# Side-chain replacements in a minibinder for an HTH hxlR-type protein

The target is an HTH hxlR-type domain-containing protein from Bacillota.

Target sequence: MKVMTYKDAYTLGIAILQREDLCELLRQLDSCKKEIGRIALDMKVENRLMIRDGLQELTALGLVSTIIHKNVKPMQIEYALTNRGAKFLRAVKTIWETGEEIRKEYGAI

Starting binder sequence: SDKKIARDFVEDALKILEEGNPESAIFLYQLYKDEEAVKDVAQEVVDEVEKGELSADDFKEIFEELEEFLDNGGDVDELKKKFKEEVEKRKQ

In silico complex, binder last:
Amino acid sequence: MKVMTYKDAYTLGIAILQREDLCELLRQLDSCKKEIGRIALDMKVENRLMIRDGLQELTALGLVSTIIHKNVKPMQIEYALTNRGAKFLRAVKTIWETGEEIRKEYGAI
Amino acid sequence: SDKKIARDFVEDALKILEEGNPESAIFLYQLYKDEEAVKDVAQEVVDEVEKGELSADDFKEIFEELEEFLDNGGDVDELKKKFKEEVEKRKQ
């Protein structure tokens, strides 16, 4: 059984939070599963390959899962939030909302 | 524009197909299947990768030729034909 140190848990969470590209990918999947082409169109990105790389990272972290439909050719691949991914996204939203409240009240000056 | 989409497609293909696995061709298709300018070429790439007759180096050479074709003012409507020609050269 591995024991997570306090430093390891915070370091990982902060690292993901600082990745605006990964956080935006999570937001894209908030309402429904999507194909990668739909994600690319909705984000209006010029570099479509960063979406693939980001989705692979999120899948490795257990925040996103793939749904594969082999009954069509070429096979269809959809991406969806896992329960962990949805939980992480809620934390992202809470941090953003709280930060916006602070910024509006204190102006960051 | 169709020319920008075709250029982006060829550049993405060069990066992703260098990895040399069939999964890469499917991702390329998924990224471009809704782009009218290149969807047929993306489908052809999957078909050729699934045949298993060409190496990753072959695909790199093919897409380098497609890149040059576009750089020299090649017509996007002829991209599928150019792809097939370059495939056939490497099967002979």

All structures and binding changes here come from a model's predictions, not from measurements.

## Q30N/D34Y

Q: What happens when the starting binder takes Q30N in helix 2 and D34Y in the following loop?

A: It ranks far better and becomes the incumbent, the design that later replacements build on and are compared with. Binder Q30 rests against target I36 and hydrogen-bonds to the backbone of target M75. The shorter N30 hydrogen-bonds to the backbones of both M75 and I77, packs against I77, and makes a main-chain hydrogen bond with target G37.

Binder D34 only grazes target L41, whereas Y34 lies over target E35 and G37 and hydrogen-bonds to that glutamate. A shorter amide may let the backbones approach, and tyrosine plausibly suits an acidic neighbor better than aspartate does, but this design cannot divide the credit.

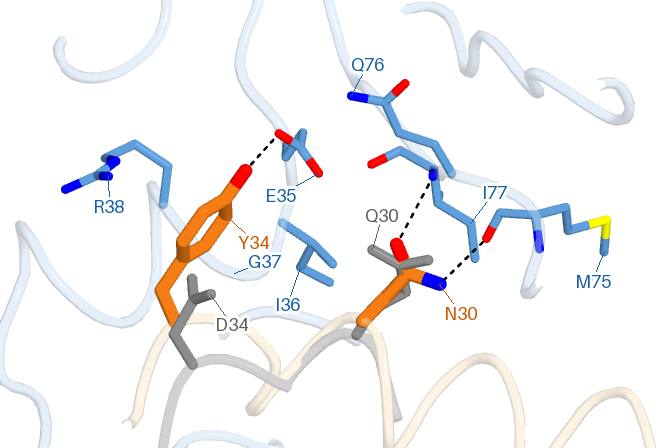
Q30N/D34Y, with old side chains in gray, new ones in orange, and target residues including E35, G37, M75 and I77 in blue. Throughout, dashed lines are the polar contacts of just the one model drawn; the text counts only contacts that most of the models share.

## Y32Q

Q: How does the binder fare with glutamine in place of Y32 in helix 2?

A: Predicted affinity falls sharply. In the incumbent, Y32 both packs against target R48 and hydrogen-bonds to it, while the variant cannot be placed reliably. Glutamine can still form hydrogen bonds, so the likely loss is the reach and broad surface of the ring.

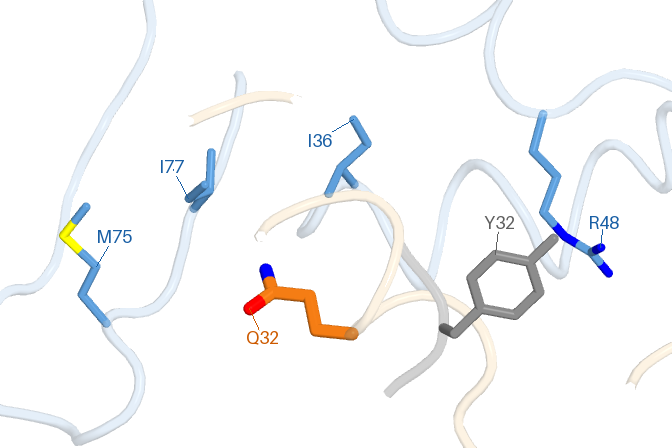
Y32Q laid onto the incumbent's pose, near target I36, R48, M75 and I77.

## E35Q

Q: What does E35Q, which removes a charge from the binder's loop, do?

A: The design ranks far worse. Binder E35 forms a salt bridge with target R48, but Q35 merely brushes target L41. Binder D8 and D12 gain contacts with R48, while D12 leaves target L49 and binder N30 loses its hold on target I77. Since the two side chains are similar in size, the charge probably helps keep this region seated.

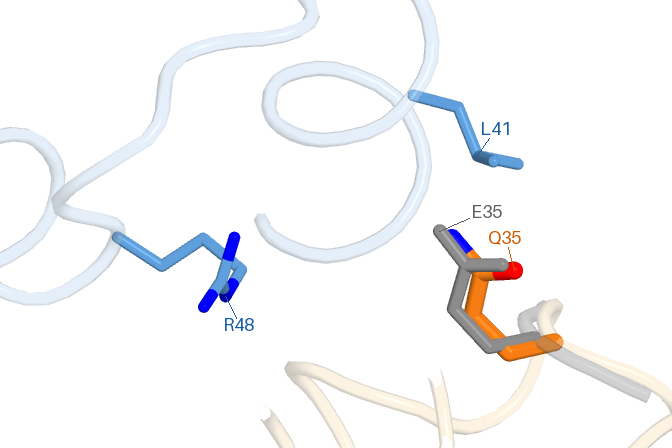
Binder E35Q beside target L41 and R48.

## Y34N

Q: Suppose the binder's loop tyrosine becomes a small amide, Y34N. What follows?

A: By the model, the design is much less likely to bind. The packing and hydrogen bond of Y34 give way to glancing contact with target E35, G37, R38 and L41. Binder K33 gains packing against target E35, which does not compensate. Asparagine appears too short to cover this patch.

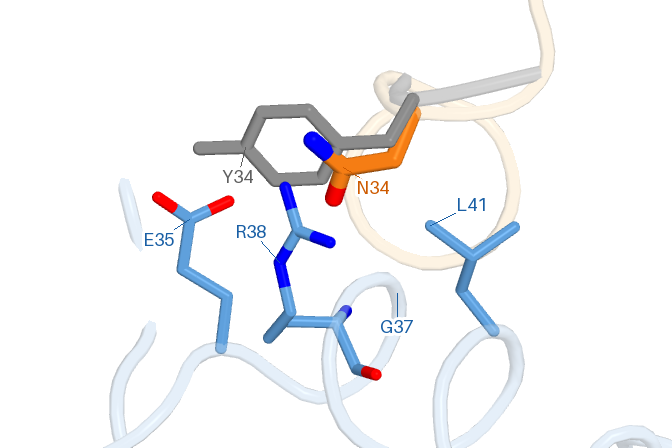
Y34N with target E35, G37, R38 and L41.

## D8E/N30F

Q: What comes of pairing D8E in the binder's helix 1 with N30F in helix 2?

A: The pair ranks far worse. The incumbent's D8 has a salt bridge with target R48, and E8 finds no lasting partner. F30 touches target I36, M75, Q76 and I77 but lacks the hydrogen bonds of N30. Elsewhere, binder I26 and V46 lose target P74, Y34 shifts its packing from target E35 to L41, and binder E19 gains a salt bridge with target R52. A ring seems a poor substitute for an amide facing exposed backbone, though either replacement could contribute.

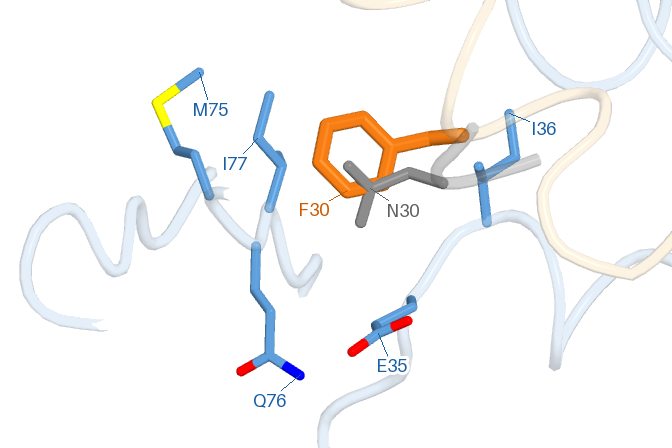
N30F among target E35, I36, M75, Q76 and I77.

## Y29L

Q: How does Y29L, an aliphatic replacement in the binder's helix 2, compare with the incumbent?

A: Predicted affinity drops a long way. Y29 sits against target P74, and the leucine variant yields no dependable arrangement of the complex. Aromatic rings often stack well on proline, so a flat face may matter here more than hydrophobicity alone.

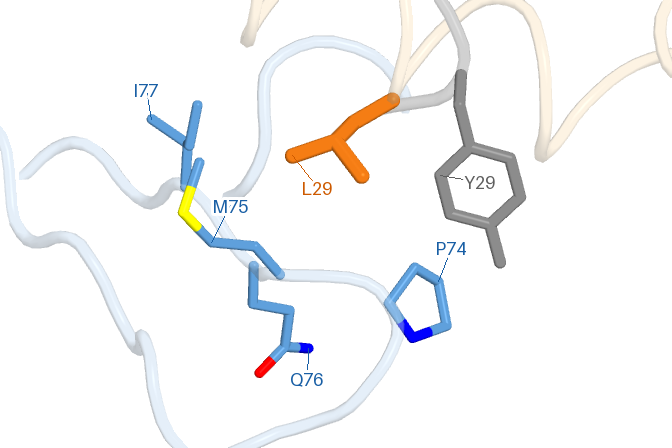
Y29L near target P74, M75, Q76 and I77.

## D12R/Y32D

Q: What if the binder takes D12R in helix 1 together with Y32D in helix 2?

A: The model finds it far less likely to bind. The incumbent's D12 leans on target L49 and its Y32 engages target R48, but the new contacts are too uncertain to describe. Losing the ring fits the Y32Q result, and R12 may also be repelled by nearby target arginines. The two effects cannot be separated.

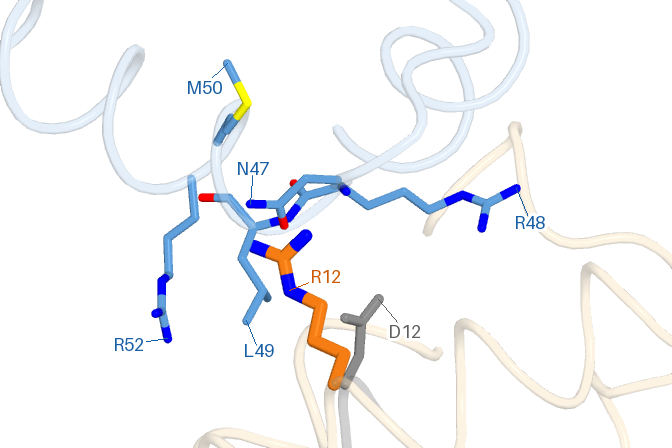
D12R overlaid on the incumbent's pose, with target residues including R48, L49 and R52.

## D12N/Q43L

Q: Where does a binder with D12N in helix 1 and Q43L in helix 3 rank?

A: It ranks far worse than the incumbent. Beforehand, D12 contacts target L49 and Q43 contacts target P74. Afterward, the model is unsure how the proteins meet. Removing an acid near target R48 might be costly, but the old packing contacts do not explain so large a fall.

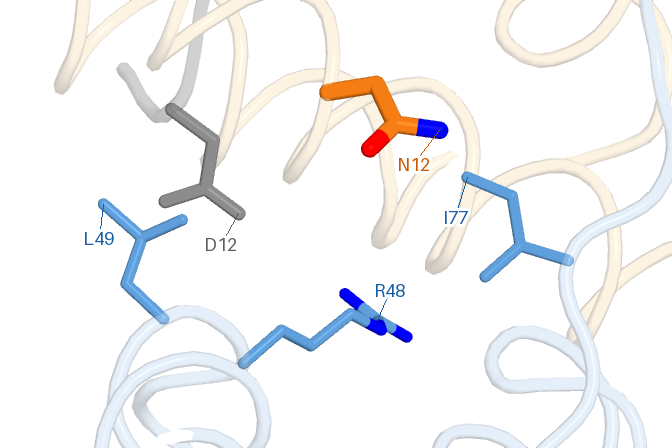
D12N placed on the incumbent's pose, with target R48, L49 and I77.

## F27M/E35R

Q: What is the effect of F27M in the binder's helix 2 plus E35R in its loop?

A: Predicted affinity falls steeply. F27 lies against target I36 and R52, and binder E35 pairs with target R48, while the variant has no trustworthy placement. An arginine facing R48 should be repelled, which agrees with the cost of E35Q. Whether methionine adds to the damage is unresolved.

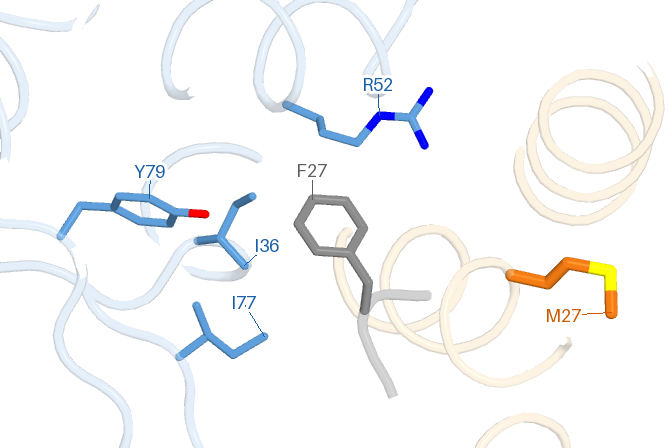
F27M superimposed on the incumbent's pose, near target I36, R52, I77 and Y79.

## N30D

Q: N30D keeps the shape of this binder residue and adds a negative charge. How does it do?

A: It ranks worse. D30 retains the main-chain hydrogen bond with target G37, but loses the bonds to target M75 and I77 and sits close to the like-charged target E35. New contacts from binder E19 and K33 do not make up the difference. Aspartate lacks the amide's hydrogen-bond donor, which suggests this site prefers a neutral side chain that can donate.

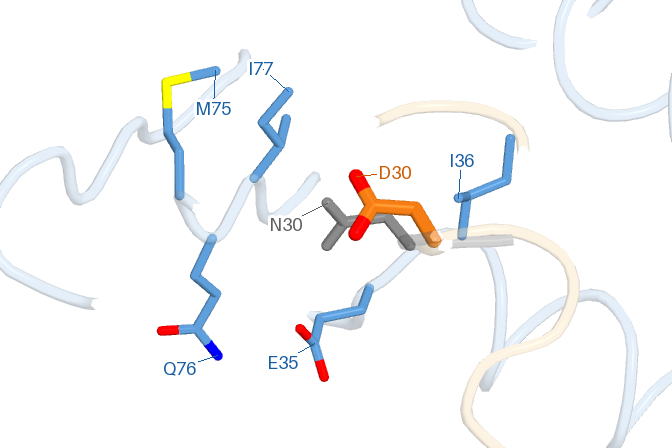
N30D with target E35, I36, M75, Q76 and I77.

## F27Q/E50S

Q: How does the binder respond to F27Q in helix 2 and E50S in helix 3?

A: Binding becomes much less likely, by the model. In the incumbent, F27 packs against target I36 and R52, whereas E50 hardly reaches target K73. The variant's position is uncertain. Exchanging a packed ring for a polar amide is the more plausible cause, although neither replacement is tested alone.

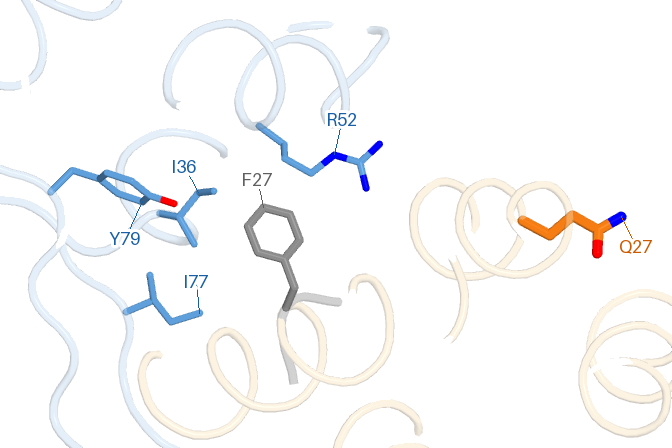
F27Q laid onto the incumbent's pose, beside target I36, R52, I77 and Y79.

## N30V/Y34Q

Q: What do N30V in helix 2 and Y34Q in the loop do to the binder?

A: Together they rank far worse. The incumbent's N30 bonds to the target backbone and its Y34 covers target E35 and G37, but no reliable complex emerges for this design. Valine has no side-chain hydrogen bonds to offer and glutamine has no ring, so both may hurt, in line with N30D and Y34N.

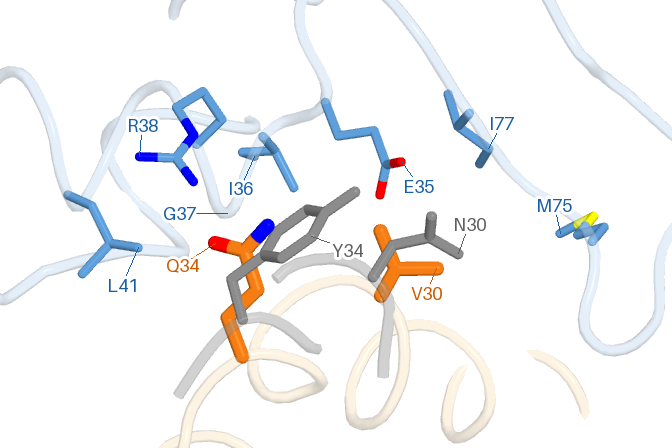
N30V/Y34Q with target residues including E35, G37, L41, M75 and I77.

## G52E

Q: What about G52E, in the binder loop after helix 3?

A: Predicted affinity is about the same, and the replacement is not kept. Neither G52 nor E52 makes persistent contact with the target, so the added charge probably lies too far away to matter.

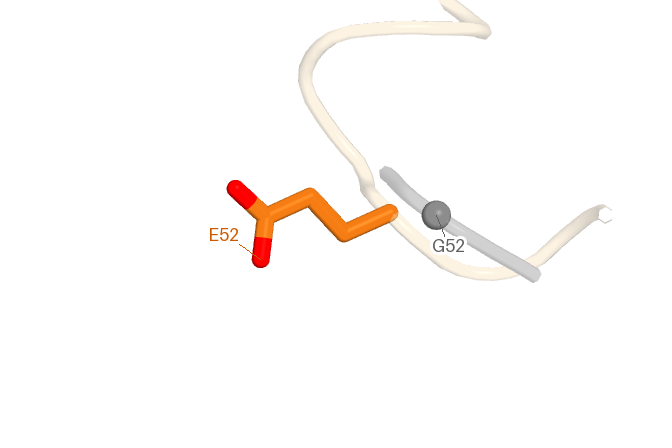
G52E, with no target residue close enough to be drawn.

## L31V/E50K

Q: What results from L31V in the binder's helix 2 combined with E50K in helix 3?

A: The design ranks far worse. V31 still touches target I36 and R48, as L31 does, and K50 gives up the faint contact of E50 with target K73. Binder Y34 gains target R38, but binder N30 loses its packing and hydrogen bond with target I77. The shorter, branched valine may shift the helix, or lysine may repel K73. This pair cannot tell us which.

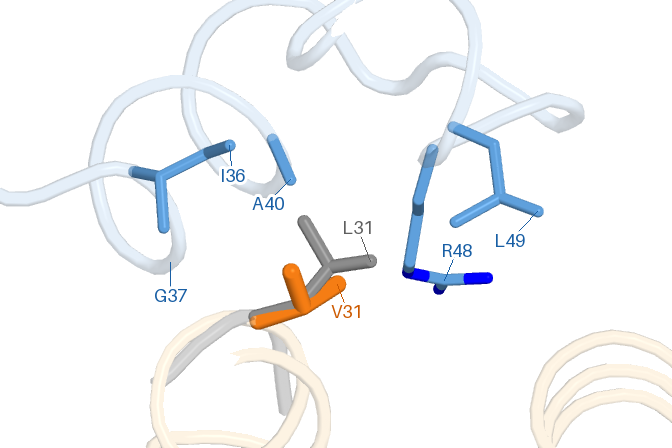
L31V among target I36, G37, A40, R48 and L49.

## F27H/Y34I

Q: How does the binder fare with F27H in helix 2 and Y34I in the loop?

A: It is far less likely to bind, according to the model. F27 normally meets target I36 and R52, and Y34 meets target E35 and G37, but their replacements cannot be located with confidence. Histidine is smaller and more polar than phenylalanine, and isoleucine lacks tyrosine's ring and hydroxyl. Either difference could account for the fall.

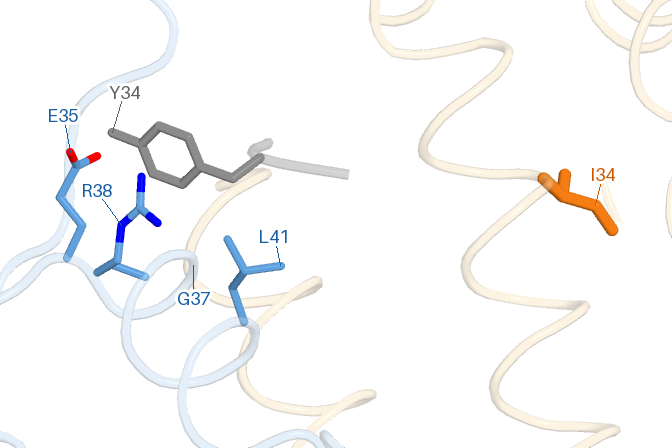
Y34I overlaid on the incumbent's pose, with target E35, G37, R38 and L41.

## D8M

Q: What happens when D8M puts a flexible, nonpolar side chain in the binder's helix 1?

A: Predicted affinity rises, and this design becomes the incumbent. The salt bridge from D8 to target R48 is exchanged for packing of M8 against target E46 and R48. Along the same helix, binder D12 gains a hydrogen bond to the backbone of R48, while binder I16 packs against target R52 and binder E19 forms a salt bridge with it.

Methionine can lie along the carbon portions of charged side chains without bringing a negative charge near target E46, which may seat helix 1 better. The E19 salt bridge also appears in designs that rank worse, so it does not guarantee a gain.

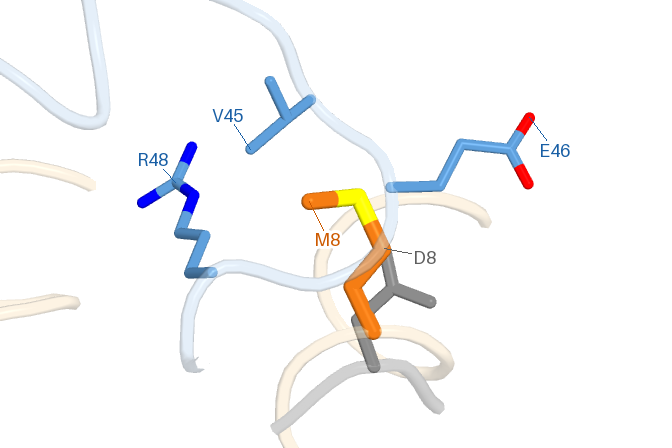
D8M beside target V45, E46 and R48.

## The resulting design: D8M/Q30N/D34Y

The best design overall carries D8M/Q30N/D34Y. It ranks far better than the starting binder, and its interface is predicted with confidence.

Final binder sequence: SDKKIARMFVEDALKILEEGNPESAIFLYNLYKYEEAVKDVAQEVVDEVEKGELSADDFKEIFEELEEFLDNGGDVDELKKKFKEEVEKRKQ

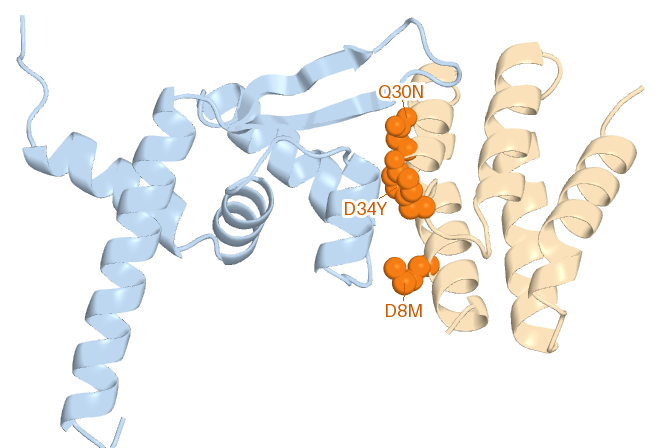
The whole final complex, with the target pale blue, the binder pale orange and the D8M/Q30N/D34Y side chains as orange spheres.

## What this target wants from a binder

The predictions favor an interface carried by the binder's helix 2 and the loop after it. At position 30 they prefer a short, neutral amide that bonds to the backbone of target M75 and I77. They favor tyrosine at 29 against target P74, at 32 against target R48, and at 34 over target E35, G37 and L41. Keeping the hydrophobic binder residues F27 and L31 against target I36 also looks prudent, though that evidence comes only from paired replacements.

Around target R48, the model prefers an acid at binder position 35 and nonpolar methionine at position 8, with binder D12, I16 and E19 extending the contact toward target L49 and R52. It disfavors exchanging the interface tyrosines for smaller side chains, neutralizing binder E35, or placing an acid at position 30 near target E35. An acid at binder position 52, away from the target, brings no predicted benefit.